# Mutating a minibinder against a bacterial acylphosphatase

Target, a bacterial acylphosphatase: MKAVRIVVAGLVQGVWYRASTRREAQRLNLSGWVRNLPDGRVEIQAQGPDQALEELIHWCHEGPPGARVTAVTVEPLAPEPQLCGFEVRY

Starting binder, 91 residues: NQQEEGESEAARRRRLRRLLRLARRLLRKLKGAKTRREAKAVVREFYEAAGEKRQARTMQRVLSRMSDRAAIRKVRVYLEDPVESIERQLQ

This is the structural model for those sequences.
């Protein structure tokens, strides 16, 4: 099990990016969370198998219809075994 | 994951319960809605209460380009996501 921090920049707030991320992460059986940053970016912590993480990162470059993604930054993290499910943080 | 600065877990859970009650009320209000103006008001109220004014503002612009029916459907589908997410966090 690996974990990553993903930060997404662009027109990514107000276009249902977080809700769409949650759906994609649930489809991929990833655990973690997604939140809006005050500066307009979206932050994701995701953990699971390498293949599923790669698929989520790939999806993040496109996002939902209406999003315009300009950058995706990925950093490794230590897994948090207590996380289960994937939720939006408000 | 982590506490907001200065927010206890008890305070966080109280805030989440307030947002859940608001989201449920707004979904009920949306069932009677017929206009995109009503859909826009619903998302503004929820996301401003959540402290996400940039999110609320951008959603106003996005919804303004939709028909009444499309805007109402879009808001219903995506307001249900906060309800489900918060319910899981409170369990």
């Amino acid at each position: 099990m690996k974990a990553v921090r993903i930060v997404v920049a662009g027109l990514v707030q107000g276009v249902w990016y977080r809700a769409s991320t949650r759906r994609e992460a649930q489809r991929l059986n990833l655990s973690g969370w997604v939140r809006n940053l005050p500066d307009g970016r979206v932050e994701i912590q995701a953990q699971g198998p390498d293949q599923a993480l790669e698929e989520l990162i790939h999806w993040c470059h496109e996002g939902p219809p209406g999003a315009r993604v300009t950058a995706v930054t990925v950093e490794p993290l230590a897994p948090e075994p207590q996380l289960c499910g994937f939720e939006v943080r408000y | 994951n982590q506490q907001e600065e200065g927010e206890s877990e008890a305070a966080r859970r109280r805030r989440l319960r307030r947002l859940l009650r608001l989201a449920r009320r707004l979904l009920r209000k949306l069932k009677g809605a017929k206009t995109r103006r009503e859909a826009k008001a619903v998302v503004r109220e929820f996301y401003e209460a959540a402290g996400e004014k940039r999110q609320a503002r951008t959603m106003q612009r996005v919804l303004s380009r939709m028909s009444d029916r499309a805007a109402i459907r879009k808001v219903r589908v995506y307001l249900e996501d906060p309800v489900e997410s918060i319910e899981r966090q409170l369990q």

The site includes a target loop carrying Q13, G14 and W16, a helix carrying R18, A19 and R22, strand residue N36, and the tail from E87 to Y90. The binder's helix 3 lies against the loop, while its helix 4 runs from target W16 to the tail.

Nothing here is measured in a lab: structures and outcomes alike are computed predictions.

## R88E

Is the R88E variant predicted to be a weaker or stronger partner for the target?

Result: Weaker, it appears. Binder R88, in helix 4, forms a salt bridge with target E87 but sits near the like-charged target R22. Glutamate reverses both relationships, and losing the bridge may be the cost here. The variant has no reliable pose to check this against, and the starting design stays.

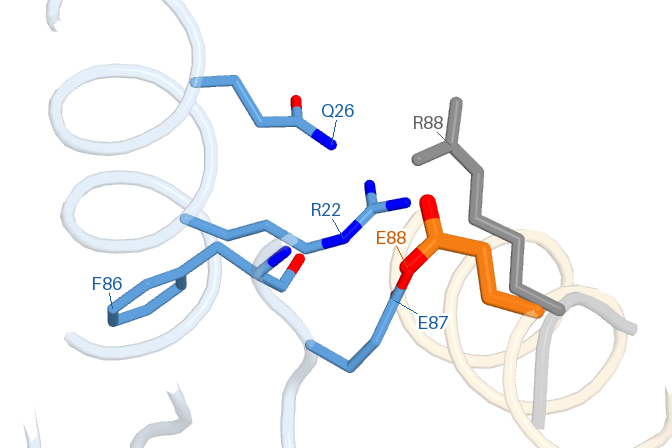
R88E overlaid on the earlier pose near target R22 and E87, with the old side chain gray, the new one orange and target residues blue. Here and below, any dashes link polar atoms that lie close in one sampled model; some don't hold up in repeat predictions, and the text doesn't count them.

## N1Y/V62Y

Would N1Y/V62Y be expected to change how strongly the binder holds the target?

Result: Yes, much more weakly. Binder N1, at the chain's start, only grazes target W33 and R89, and V62 in helix 3 grazes target G14. Either tyrosine could be too bulky, but the placement is too uncertain to tell. Neither is kept.

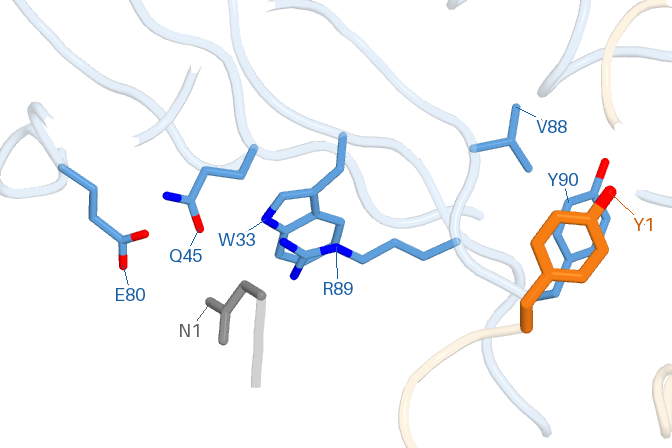
N1Y overlaid on the earlier pose near target W33 and R89.

## Q2M/E52T/R54I/R88F

How does Q2M/E52T/R54I/R88F stack up against the best design so far on predicted binding?

Result: Far behind it. Binder Q2 has no lasting contact, but loop residue E52 pairs with target R18 and hydrogen-bonds to N36. Binder R54 in helix 3 rests against target G40, and R88 bridges to target E87. Removing three charged interface residues plausibly costs too much, though no dependable pose emerges. All four mutations are dropped.

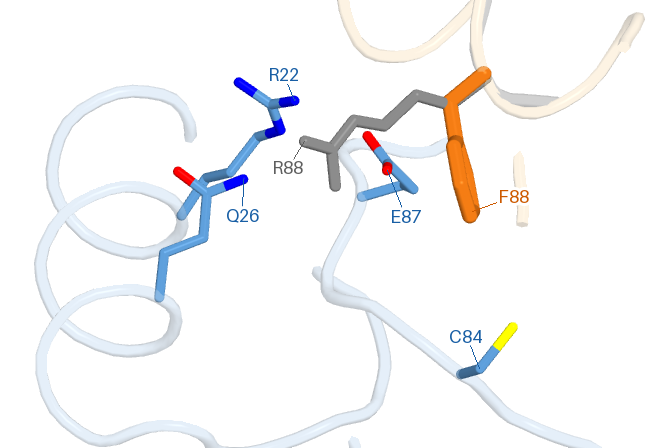
R88F overlaid on the earlier pose near target R22 and E87.

## Y47W/E52F

Claim: Y47W/E52F and the best design so far are predicted to bind about equally. True or false?

Result: False; the variant is predicted to bind far worse and is discarded. Binder Y47 in helix 2 only brushes target R18 and Y90. Phenylalanine at 52 cannot reproduce glutamate's bonds to target R18 and N36, a likely loss, although the complex is unresolved and tryptophan may share the blame.

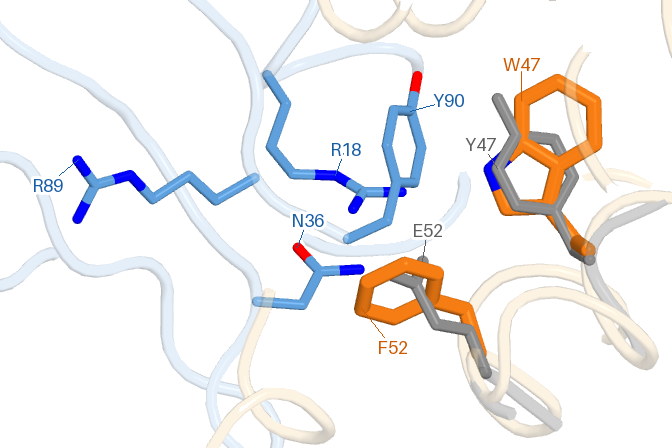
E52F and Y47W overlaid on the earlier pose near target R18, N36 and Y90.

## R54D/Y78M

Is R54D/Y78M a weaker or stronger predicted partner for the target?

Result: Much weaker, it appears. Binder R54 lies against target G40, and Y78 in helix 4 against target W16. Aspartate shortens one side chain and reverses its charge, while methionine removes the other's aromatic ring. Without a trustworthy pose the effects cannot be separated, and neither mutation stays.

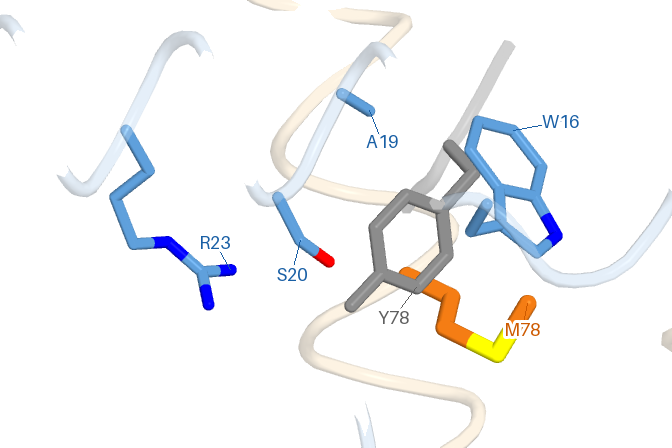
Y78M with target W16, A19 and R23.

## V62R

Would V62R leave the binder's predicted grip on the target any different?

Result: Yes, weaker, so valine stays. Binder V62 makes only glancing contact with target G14. A long, charged arginine may be hard to accommodate beside this loop, though the variant cannot be placed reliably.

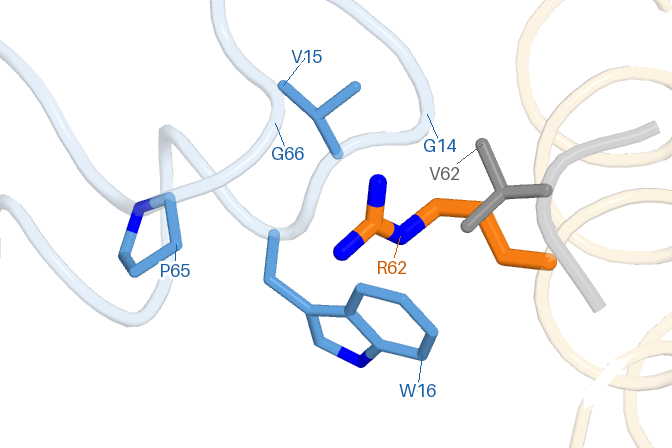
V62R with target G14, V15 and W16.

## L19Y

How does L19Y compare with the best design so far on modelled binding?

Result: Far behind it. Binder L19, in helix 1, just reaches target Y90. The tyrosine variant has no settled pose, and the contacts do not explain the drop. The starting design remains the best so far.

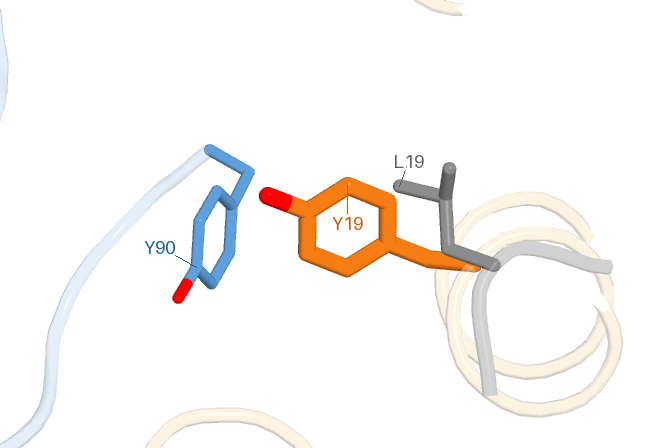
L19Y overlaid on the earlier pose beside target Y90.

## M59A

Claim: M59A and the best design so far are expected to bind about equally. True or false?

Result: False; the variant is expected to bind far better and is carried forward. Binder M59, in helix 3, lies against target G14, whereas alanine contacts target W16, as V62 now does too. Binder Q55 trades its hydrogen bonds to target G14 and N36 for one to Q13, and R54 leaves target G40. The smaller side chain probably lets the helix settle more comfortably against the loop.

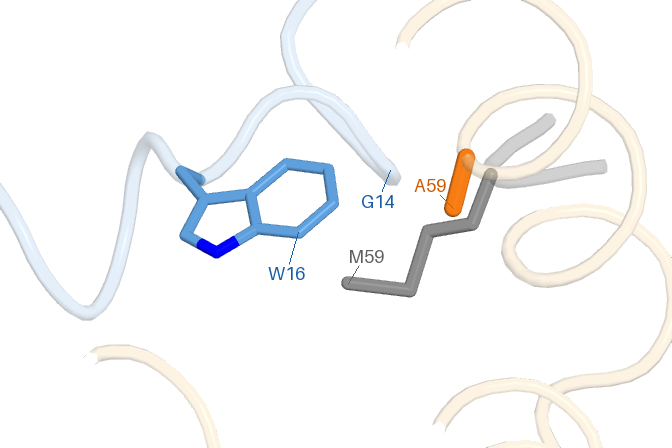
M59A with target G14 and W16.

## R36K/P82V

Is R36K/P82V modelled as a weaker or stronger partner than the best design so far?

Result: Stronger, it appears, and both mutations are kept. Binder position 36, in helix 2, makes no steady target contact either way. In helix 4, valine contacts target Y90 just as proline does. Binder Y78 gains contact with target A19 as D81 loses it, and A59's packing and K74's backbone hydrogen bond with target W16 go. These shifts do not clearly explain the gain; replacing proline may steady the helix.

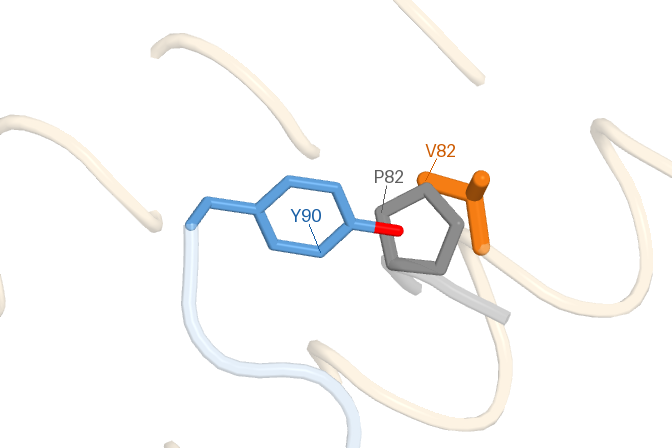
P82V beside target Y90.

## Q55D/R88E

Would Q55D/R88E be expected to bind any differently from the best design so far?

Result: Yes, more strongly, and the pair is kept. Binder Q55, in helix 3, touches and hydrogen-bonds to target Q13. Aspartate still touches Q13, adds a salt bridge to target R18, and hydrogen-bonds to target N36 and the G14 backbone. Binder E88 bridges to target R22 in place of arginine's bridge to E87. Binder R54 gains target Q13 and G40, while a few hydrogen bonds go, including binder E52's to N36.

Both acids seem to suit the target's arginines. R88E alone fares worse in the starting design, so D55 or the earlier mutations may make the difference.

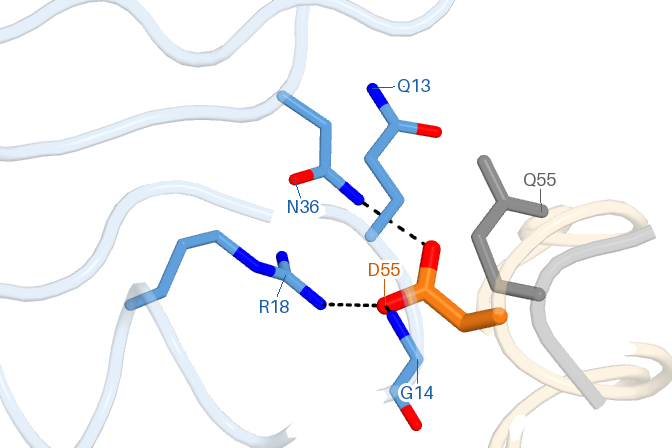
Q55D with target Q13, G14, R18 and N36.

## L19W/A59N/V62F/L63I

Where does L19W/A59N/V62F/L63I stand against the best design so far on predicted binding?

Result: Far behind it, and it is set aside. Binder L19 skims target Y90, A59 skims G14 and W16, and V62 and L63 in helix 3 both press against target W16. Larger residues at 59 and 62 could crowd that tryptophan, but four mutations and an uncertain pose leave the cause open.

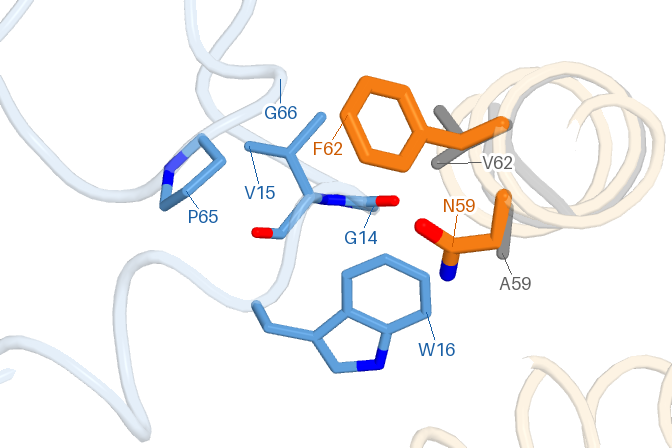
V62F and A59N overlaid on the earlier pose near target G14 and W16.

## T58D/A70E/Y78F/S85D

Claim: T58D/A70E/Y78F/S85D is predicted to bind about as well as the best design so far. True or false?

Result: False; it is predicted to bind far worse and is dropped. Binder T58 in helix 3 nestles against target L11, Q13 and G14, while aspartate hardly reaches the last two. In helix 4, position 70 stays out of contact, F78 keeps target W16 but loses A19, and V82 loses target Y90. Binder D85 retains serine's hydrogen bond to the target V88 backbone and adds a salt bridge to R22. The lost packing may outweigh that bridge.

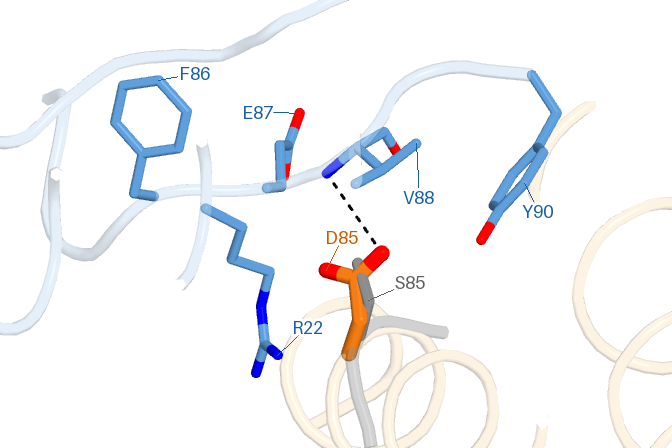
S85D with target R22, E87 and V88.

## L19Y/T58N

Is L19Y/T58N a weaker or stronger predicted partner for the target?

Result: Apparently neither, so the best design so far is unchanged. Binder Y19 makes fuller contact with target Y90 than leucine does. Binder N58 keeps threonine's contacts with target L11 and G14 and swaps packing against Q13 for a hydrogen bond to its backbone. L19Y's earlier penalty thus seems to depend on the surrounding sequence.

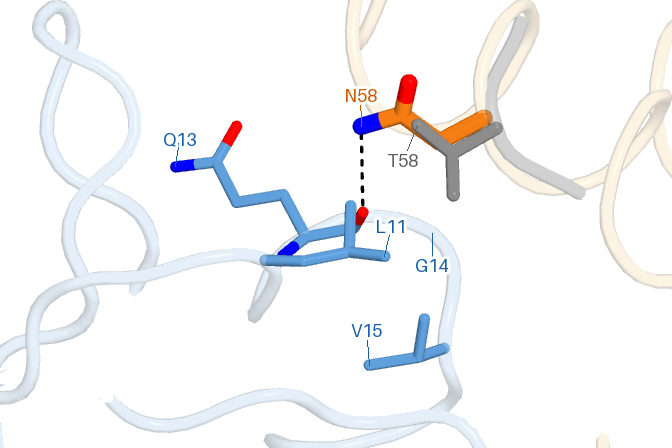
T58N with target L11, Q13 and G14.

## V62R/S85H

Would V62R/S85H alter the modelled binding relative to the best design so far?

Result: Yes, it becomes much weaker, and neither mutation is kept. Binder V62 sits against target W16, while S85 touches target R22 and hydrogen-bonds to the V88 backbone. Arginine, already unfavorable alone in the starting design, may disturb the nonpolar patch, and histidine may be too large. No reliable pose distinguishes these possibilities.

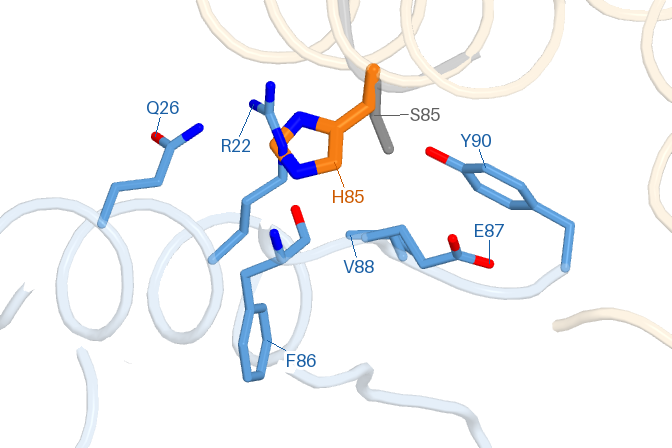
S85H overlaid on the earlier pose near target R22 and V88.

## A59Q/V82I

How does A59Q/V82I stack up against the best design so far on computed binding?

Result: Far behind it, so both mutations are dropped. Binder Q59 presses on target G14 and W16, which alanine only skims, and I82 keeps valine's contact with target Y90. However, binder R54, E84 and I86 lose their packing with target G40, R22 and Y90, respectively. Bulk at 59 may prop the interface open, consistent with M59A, though V82I could contribute.

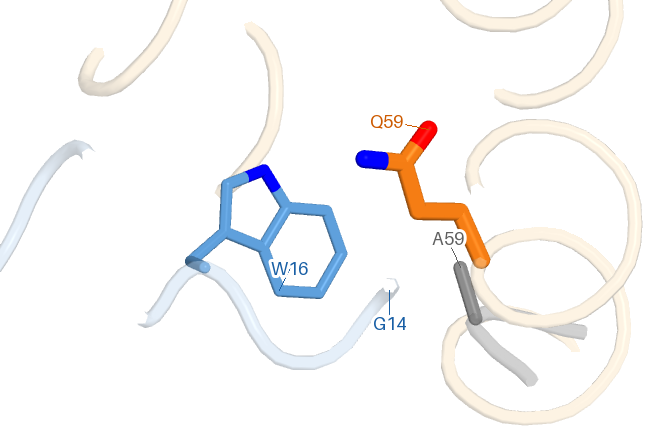
A59Q with target G14 and W16.

## L19Y/V77E/S85N/I86L

Claim: L19Y/V77E/S85N/I86L and the best design so far are predicted to bind about equally. True or false?

Result: False; the variant is predicted to bind better and is kept. Binder Y19 again rests on target Y90. In helix 4, E77 loses valine's faint contact with target R23. Binder N85 preserves serine's contact with target R22 and hydrogen bond to the V88 backbone, and adds packing against V88. Binder L86 takes isoleucine's place on target Y90, while V82 loses that contact. A better fit around the tail is plausible, but no single mutation can be credited.

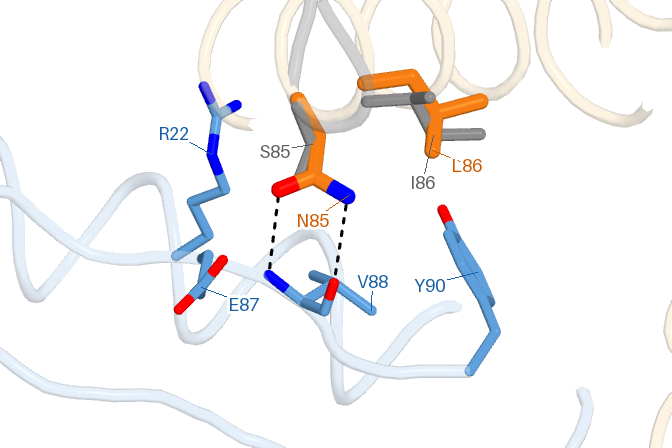
S85N and I86L with target R22, V88 and Y90.

## The overall best design

The best design carries L19Y/R36K/Q55D/M59A/V77E/P82V/S85N/I86L/R88E. Its modelled interface is confident, and it is predicted to bind far better than the start.

Its sequence: NQQEEGESEAARRRRLRRYLRLARRLLRKLKGAKTKREAKAVVREFYEAAGEKRDARTAQRVLSRMSDRAAIRKVREYLEDVVENLEEQLQ

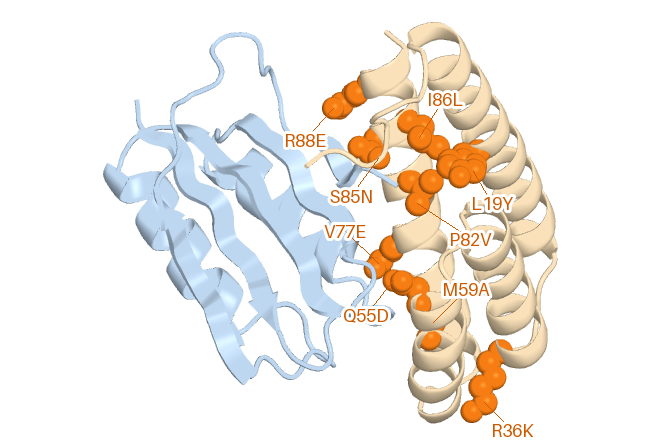
The whole final complex, with the target pale blue, the binder pale orange and side chains that differ from the start as orange spheres.

## What this target wants from a binder

The predictions favor a small residue at binder position 59, beside target G14 and W16; alanine there is the only gain traced to a single mutation. They also favor a largely nonpolar cradle for target W16, formed by binder V62, L63, M66, K74 and Y78.

Acidic side chains appear to suit the target's arginines: binder E52 and D55 pair with R18, E84 and E88 with R22, and D81 with R23. Binder E52 and D55 also hydrogen-bond to target N36.

At the target's tail, the favored design sets aromatic Y19 and aliphatic L86 against Y90, while polar binder residues R15, N85 and Q89 hydrogen-bond to the backbone.

The predictions discourage bulk at binder 59 and arginine at 62. With less certainty, since other mutations accompany them, they also discourage aromatics at 62 and replacing E52, R54 or Y78. An added salt bridge does not guarantee a predicted gain, and mutations such as L19Y and R88E need judging in the sequence that carries them.